Designing a nanobody against a BrnT family toxin

How can a binder grip exposed strands where greasy side chains lie among polar and charged ones? It has to cover the nonpolar patches while leaving each buried polar group a partner. The target here is a BrnT family toxin from Haliscomenobacteraceae. All structures and outcomes below are computer predictions, assessed at the interface, and none has been measured.

Target sequence: MPDFEWDEKKNESNKKKHGLSFEQGSKVFDDPNRLQQIKTRGTERRYLTVGKAFKVFMTVIYTVRNLAFRIISVRRSRKDEREAYLTNSLTKQDDEYE

Starting nanobody: QVQLVESGGGLAKPGGSLRLSCVATGTIFRIYAMGWYRQAPGKDRELVAEIFRSGAPNYADSVKGRFTISRDDAKNAVYLQMSDLKSEDTAVYYCNILEQRGRGRWFPLNYYWGQGTRVTVSS

Predicted complex (target, then binder):
């Protein structure tokens, strides 16, 4: 389990905007079926992870800082993100059966 | 499992050159990117250079024109040619590989890090 960190002011803003805390979003990293995208602009790299926690699909945006995951935002996943997760989970389940 | 073995660090004078090497052992399904990060004492680890699966490089502004990244896919190796070294380049340099564990736009991701190789630039 990685260590998590965040800016508490951003956490409060995220709760107001999306109804989700960064602590809640961090539980997505317990989901072994979570998926990621990587966005790079210059030397700044951000990761988007879609996963399930508390029976909710969440998308967590984070960076990696000294092996810790620095959470930037947490929102409910979009339809296409949930569909990607579900399709990959079926494929992964089939692969793991062998 | 995948292990990264770094070499080529050491002591250099300002204006000098060093070549870092990193070789991955084991099997990597699909490389997203491979490259070099550095960490100076008391600072955060920062990206220096990386090379994407396409072959396209990405450099930190502070090293553009002085450092060149390259790779050898047959050896699962990445190299950093460092030229015109400055005292500000003093750091531990870490090899990194991001493994894409799927072919879609959303995929599982593995991170691999080397143990680091020290580069010291001093007069």
């Amino acid at each position: 389990m990685p260590d998590f960190e965040w800016d508490e002011k951003k956490n409060e803003s995220n709760k107001k905007k999306h109804g989700l805390s960064f602590e809640q979003g961090s539980k997505v990293f317990d989901d072994p079926n979570r998926l990621q995208q990587i966005k790079t602009r210059g030397t700044e790299r951000r990761y988007l992870t879609v996963g399930k926690a508390f029976k909710v699909f969440m998308t967590v945006i984070y960076t990696v800082r000294n092996l810790a995951f620095r959470i930037i935002s947490v929102r409910r996943s979009r339809k296409d993100e949930r569909e990607a997760y579900l399709t990959n989970s079926l494929t992964k389940q089939d692969d793991e059966y062998e | 499992q995948v292990q990264l073995v770094e070499s080529g660090g050491g002591l250099a004078k300002p204006g000098g050159s060093l070549r870092l090497s990193c070789v991955a052992t084991g099997t990597i399904f699909r490389i997203y990117a491979m490259g070099w990060y550095r960490q100076a004492p008391g600072k955060d680890r920062e990206l220096v250079a990386e090379i994407f699966r396409s072959g396209a490089p990405n450099y930190a502004d502070s090293v553009k024109g002085r450092f060149t990244i390259s790779r050898d896919d047959a050896k699962n190796a990445v190299y950093l040619q460092m030229s015109d070294l400055k005292s500000e380049d003093t750091a531990v340099y870490y090899c990194n590989i991001l493994e894409q564990r799927g072919r879609g736009r959303w995929f599982p991701l593995n991170y691999y890090w080397g143990q680091g190789t020290r580069v010291t630039v001093s007069s």

Numbering runs sequentially along each chain, without an antibody scheme. Substitutions are always in the binder, whose variable loops are CDR1, CDR2 and CDR3. Each design is compared with its parent, the best design so far.

What happens with Glu50Val in CDR2 and Asn96Pro, Leu109Ile and Tyr111Trp in CDR3?

Result: The design ranks far worse, and the model cannot place it reliably. In the parent, Glu50 forms a salt bridge with target Arg45, while Leu109 and Tyr111 both lie against target Tyr47. Valine cannot keep that charge pair, but the blame could lie with any of the four changes.

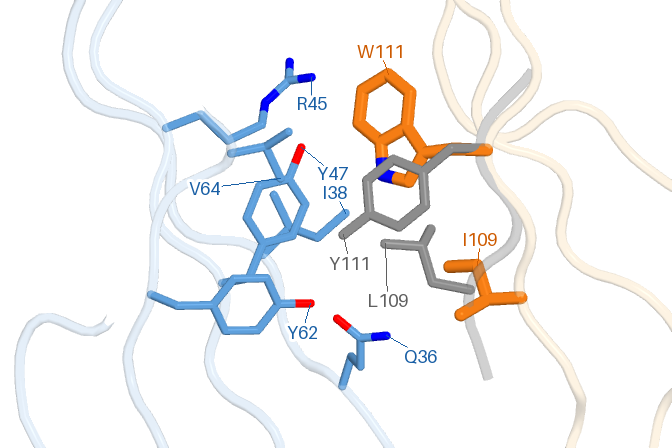
Tyr111Trp and Leu109Ile laid onto the parent's pose near target Tyr47 and Tyr62, with old side chains gray, new ones orange and target residues blue. Dashes in these pictures mark polar contacts in a single prediction; the text follows the consensus of the predictions, so the two can differ.

How do Ala33Leu in CDR1 and Ala56Ser in CDR2 fare?

Result: They are predicted to be very damaging, leaving no dependable pose. Ala33 only grazes target Arg45 and Ala56 has no lasting contact, so the contacts do not explain the loss.

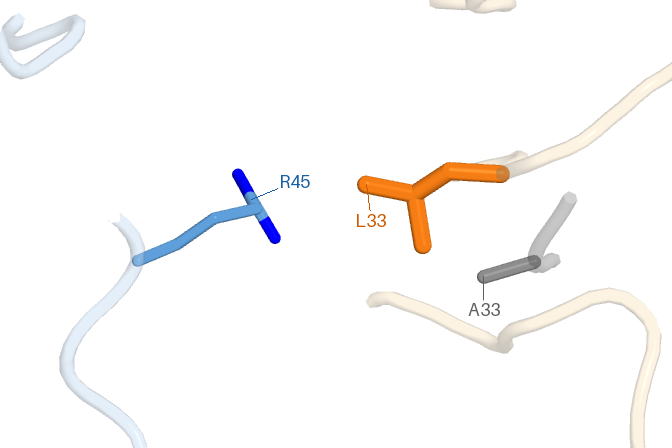
Ala33Leu beside target Arg45.

What follows from Leu98Phe, Arg105Tyr, Leu109Met and Tyr111Phe, all in CDR3?

Result: By the model, this design is much less likely to bind, and its position is uncertain. All four original residues touch the target, including Leu98 at Arg45 and Leu109 at Gln36, Ile38 and Tyr47. Reshaping them together may spoil the fit.

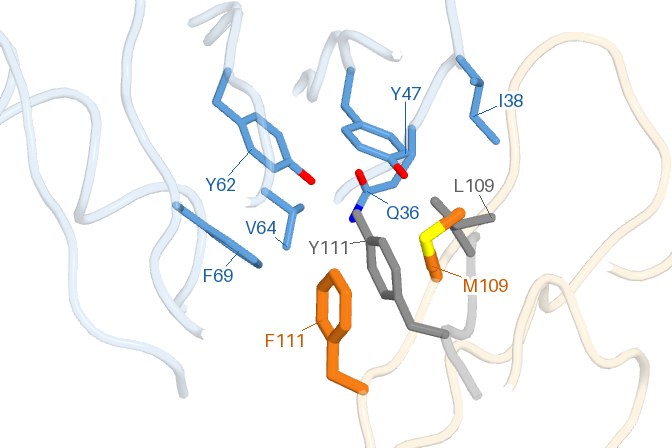
Leu109Met and Tyr111Phe near target Ile38, Tyr47 and Val64.

What is the effect of Tyr32Asn in CDR1 with Phe107Tyr in CDR3?

Result: The pair ranks far worse, with no trustworthy complex. Both original rings rest on target Ile38, and Phe107 also makes a backbone-to-backbone hydrogen bond with target Gln36. More polar side chains may suit the greasy isoleucine poorly.

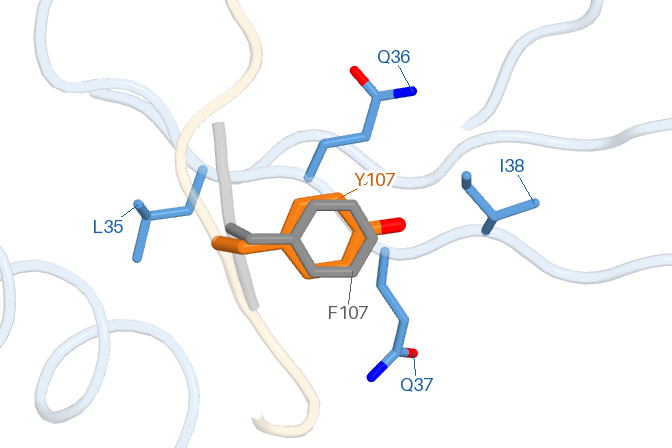
Phe107Tyr near target Gln36 and Ile38.

How does the design respond to Pro57Ile in CDR2 with Arg101Lys and Pro108Lys in CDR3?

Result: It is predicted to be much less likely to bind, and no clear pose emerges. Of the three original residues, only Pro108 has a steady contact, with target Leu35. Losing two prolines could loosen the loops, but the cause is unresolved.

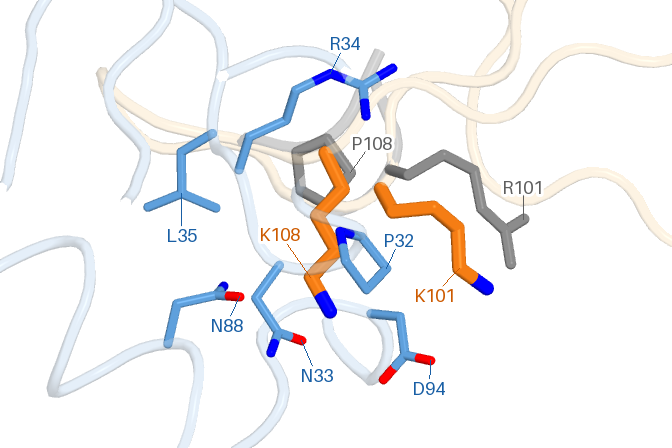
Pro108Lys and Arg101Lys with target Pro32, Leu35 and Asp94.

What about Leu98Ile with Phe107Tyr?

Result: The ranking is far worse, and the placement is unreliable. Isoleucine moves the branch of a side chain lying against target Arg45, and tyrosine adds a hydroxyl to the ring on target Ile38. Phe107Tyr now features in two large losses, though never alone.

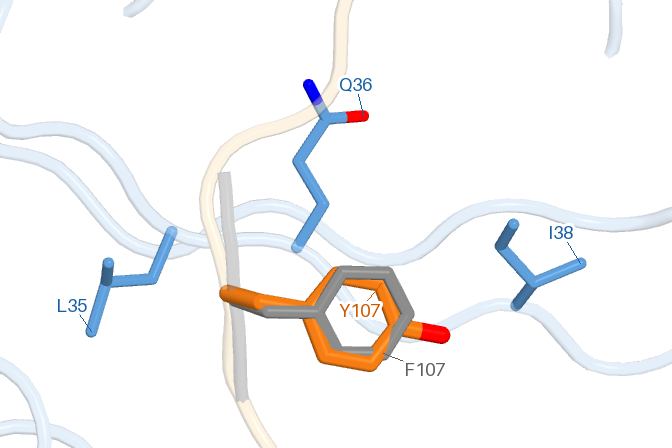
Phe107Tyr with target Leu35, Gln36 and Ile38.

What do Arg105Tyr and Leu109Ser do?

Result: The model finds them very damaging and settles on no pose. Arg105 bonds to target Gln37 through its backbone, which tyrosine could in principle still do. Serine, however, is probably too small and polar to replace leucine against target Ile38 and Tyr47.

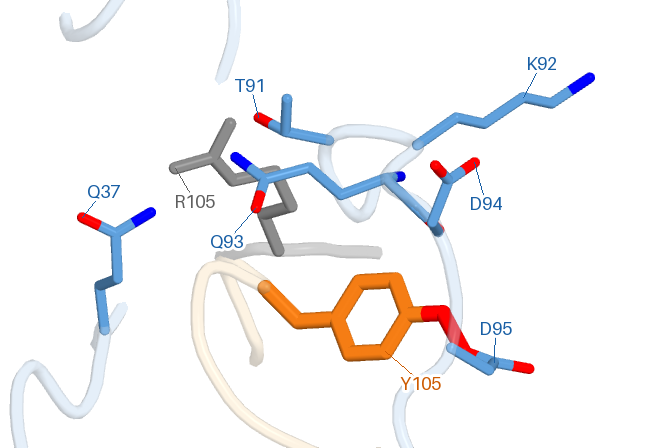
Arg105Tyr near target Gln37 and Asp94.

How does Trp106Phe combine with Leu109His in CDR3?

Result: This design ranks far worse and cannot be positioned with confidence. Trp106 spans a broad patch of the target, including strand residues Leu35, Leu48 and Val50 and helix residues Glu81 and Ala84. A smaller ring may underfill it, while histidine brings polarity to the leucine's site.

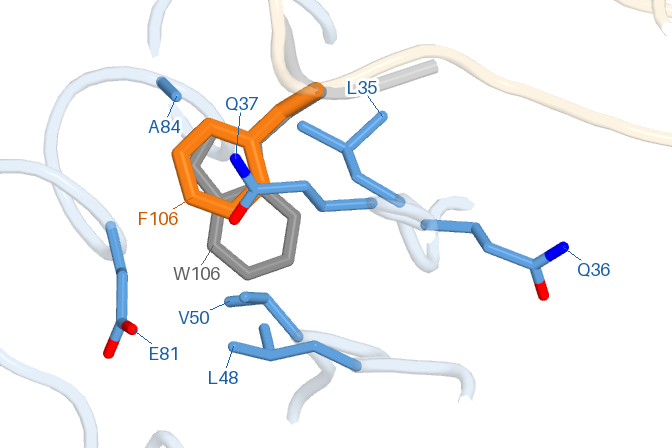
Trp106Phe among target Leu35, Leu48, Val50 and Ala84.

What comes of Arg105Pro, Pro108Lys and Tyr111Phe?

Result: The design ranks better and becomes the parent. Pro105 retains the backbone hydrogen bond to target Gln37. Lys108 trades proline's contact with target Leu35 for a hydrogen bond to the backbone of target Pro32. Phe111 gives up the bond to target Tyr62 but keeps target Tyr47 and Val64 and adds Phe69, a setting that plausibly suits a nonpolar ring. Trp106 loses touch with target Thr49. Pro108Lys and Tyr111Phe both appeared in earlier losses, so accompanying changes matter.

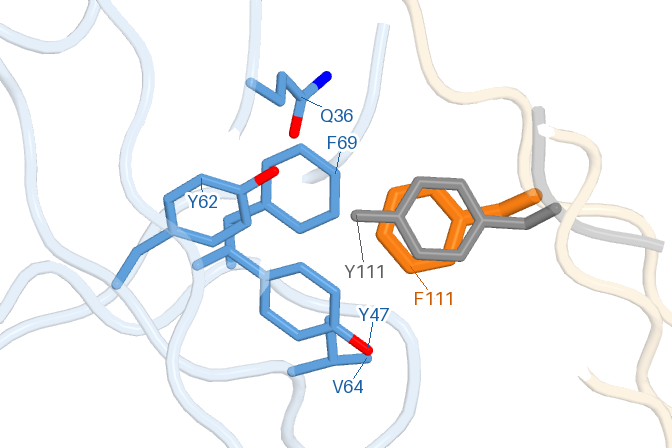
Tyr111Phe among target Tyr47, Tyr62, Val64 and Phe69.

How do Phe29Tyr in CDR1, Asn58Lys in CDR2, and Arg103Ser and Lys108Gly in CDR3 perform?

Result: Binding is much less likely, by the model, and the pose is undetermined. In the parent, Phe29 touches target Asp95, while Asn58 and Lys108 bond to the target backbone at Gly42 and Pro32. Glycine has no side chain to make such a bond and may also slacken CDR3.

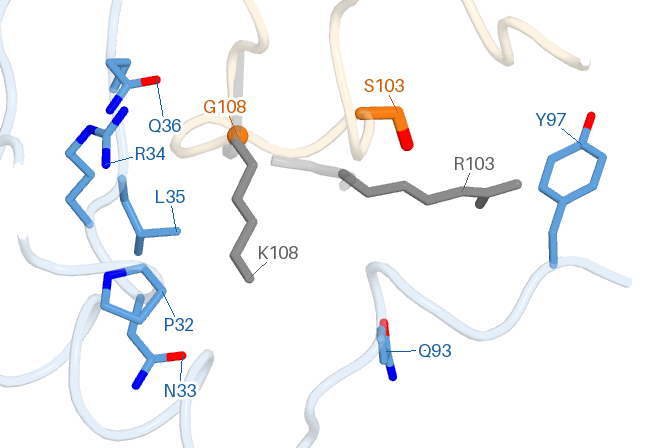
Lys108Gly and Arg103Ser with target Pro32, Leu35 and Tyr97.

What happens with Arg103Trp, Phe107Asp and Lys108Tyr?

Result: The set is predicted to be very damaging, with no credible placement. Aspartate would put a charge where a ring covers target Ile38, a plausible cost, though Lys108 and its bond to target Pro32 are replaced too.

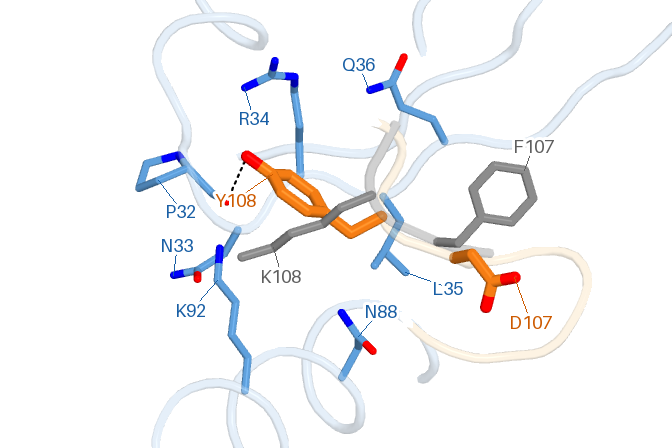
Lys108Tyr and Phe107Asp near target Pro32, Leu35 and Gln36.

What is the outcome of Phe29Tyr, Arg30Ser, Asn58Lys and Lys108Arg?

Result: The design ranks worse. Position 29 leaves target Asp95 and merely brushes Glu96, Ser30 stays out of contact, and both hydrogen bonds to the target backbone at Gly42 and Pro32 vanish. Arg108 sits against target Lys92, where like charges may repel. Leu109 gains a backbone bond to target Gln36, apparently too little to compensate.

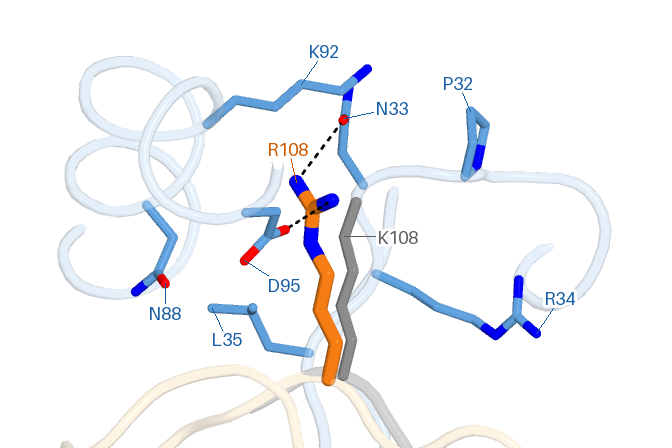
Lys108Arg near target Pro32 and Lys92.

How do Ala33Leu, Phe52Leu in CDR2, Asn58Lys and Leu98Glu fare together?

Result: This design is more likely to bind, by the model, and becomes the parent. Leu98 only skimmed the target in the previous parent, whereas Glu98 lies against target Tyr47 and hydrogen-bonds to it, as a carboxylate readily does with tyrosine. Lys58 bonds to the target backbone at Thr43 in place of Gly42, and Leu33 and Leu52 lightly touch target Arg45. Tyr32 and Phe107 gain contacts, while framework Asp44 loses its links to target Arg65 and Asn66. No single substitution can be credited.

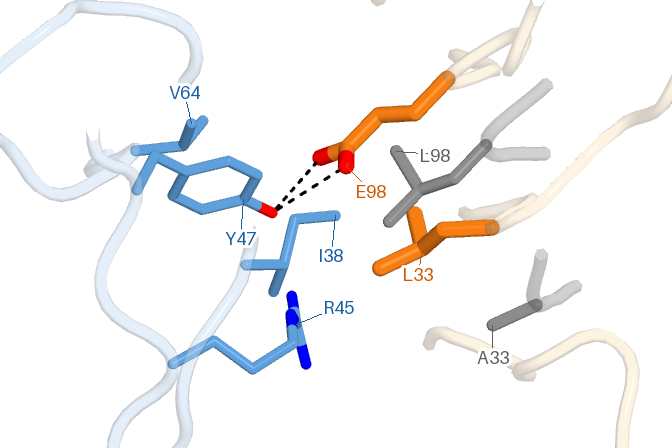
Leu98Glu and Ala33Leu near target Arg45 and Tyr47.

What do Glu50Tyr and Arg101Tyr bring?

Result: They rank far worse. Tyr50 rests on target Arg45 but cannot form the salt bridge, and Tyr101 loses arginine's hydrogen bond and packing with target Tyr97. Binder Glu98 now pairs with target Arg45, without rescuing the design.

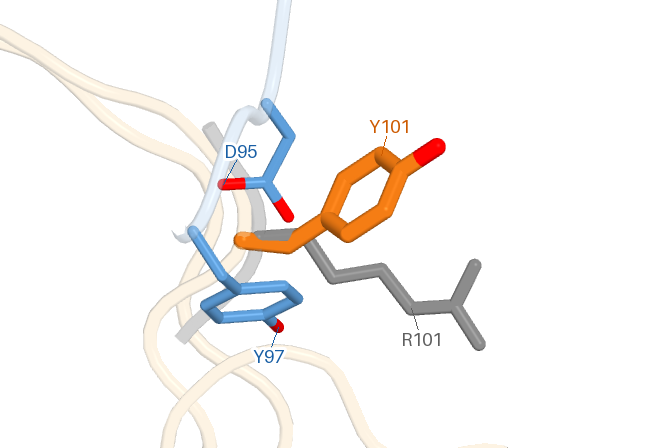
Arg101Tyr near target Asp95 and Tyr97.

What follows from Phe29Ile, Glu50Ala and Leu109Phe?

Result: The prediction is very damaging, with the complex poorly defined. Alanine removes Glu50's charge pair with target Arg45, the Phe29 ring on target Asp95 and Tyr97 is gone, and Phe109 may crowd target Ile38 and Tyr47.

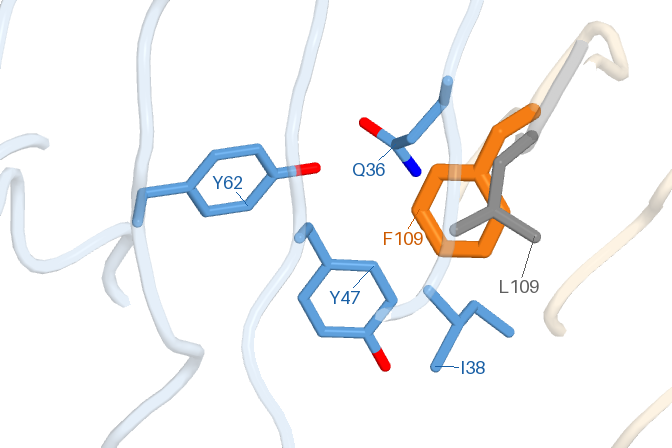
Leu109Phe near target Gln36, Ile38 and Tyr47.

What is the effect of Glu99Asp and Pro105Lys in CDR3?

Result: The pair is predicted to be advantageous and is carried into the new parent. Lys105 keeps the backbone bond to target Gln37 and adds packing against it, perhaps through its long, flexible chain. Position 99 has no steady contact before or after, although an indirect effect is possible.

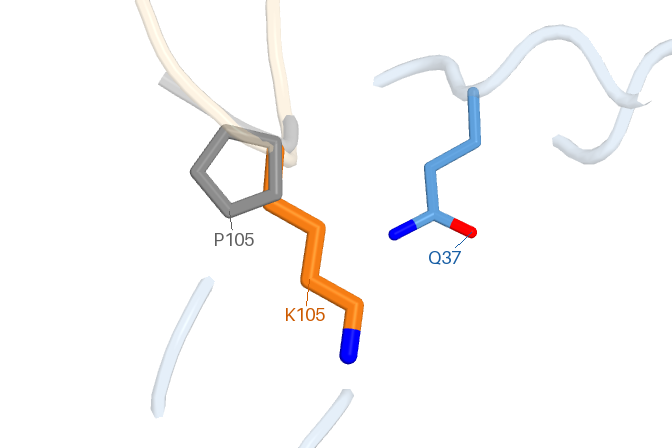
Pro105Lys beside target Gln37.

How do Lys105Tyr and Lys108Asp perform?

Result: The design is much less likely to bind, by the model. Tyr105 still touches target Gln37 but loses the backbone bond, suggesting a shifted loop. Lys108 brushed the target from Pro32 to Gln36, whereas Asp108 grazes only Arg34. Leu109 gains a backbone bond to target Gln36, again without a net benefit.

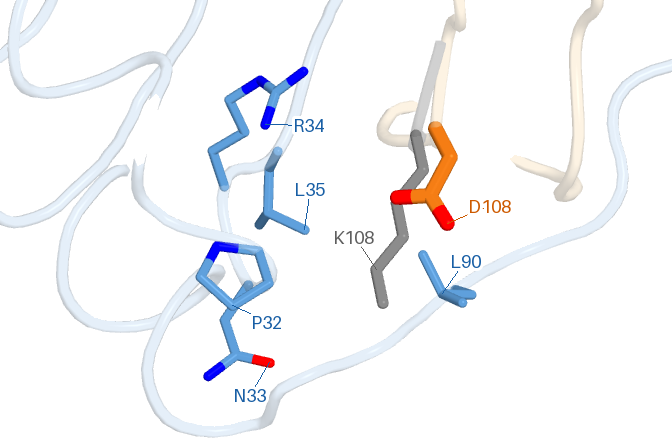
Lys108Asp near target Pro32, Arg34 and Leu35.

What comes of Arg30Ser, Arg103Ser and Lys108Arg?

Result: They are predicted to be tolerated, ranking about level with the parent, which is kept. Position 30 remains out of contact, and Ser103 loses arginine's contact with target Glu98. Arg108 lies against target Leu35 and bonds to the backbone of target Asn88, so gains and losses may cancel.

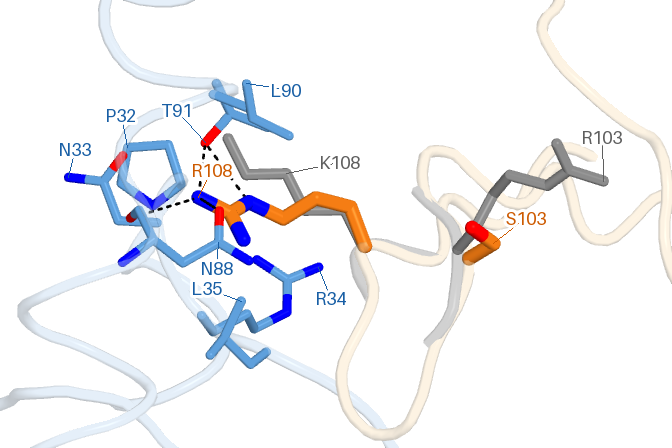
Lys108Arg and Arg103Ser with target Leu35 and Asn88.

The best design overall carries Ala33Leu, Phe52Leu, Asn58Lys, Leu98Glu, Glu99Asp, Arg105Lys, Pro108Lys and Tyr111Phe. It ranks far better than the start, and its modelled interface is confident.

Best design: QVQLVESGGGLAKPGGSLRLSCVATGTIFRIYLMGWYRQAPGKDRELVAEILRSGAPKYADSVKGRFTISRDDAKNAVYLQMSDLKSEDTAVYYCNIEDQRGRGKWFKLNFYWGQGTRVTVSS

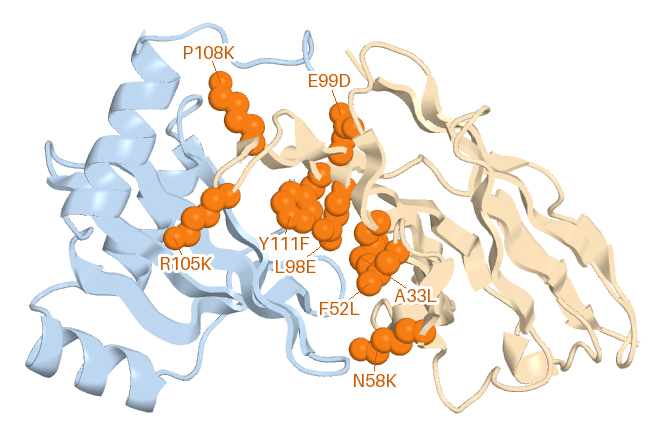
The final complex, with the target pale blue, the binder pale orange and side chains that differ from the start as orange spheres.

The predictions favor a binder whose CDR3 lies along the target strand from Leu35 to Ile38, held by backbone hydrogen bonds from positions 105 and 107. They favor large nonpolar side chains there: Trp106 over target Leu35, Val50 and Ala84, Phe107 and Leu109 on target Ile38, and Phe111 against target Tyr47, Val64 and Phe69. Around this core they favor Glu50 paired with target Arg45, Glu98 bonded to target Tyr47, Arg101 paired with target Asp94, and lysine at 105, with lysine or arginine at 108. Binder Tyr32 covers target Ile38 and Arg45, and framework Tyr37, Arg45 and Trp113 gather around target Leu67.

The changes to avoid are loss of the acid at 50, tyrosine at 105, and replacement of Trp106, Phe107 or Leu109. Every design with one of these ranks far worse, although each carries other substitutions too, so the individual costs remain inferences.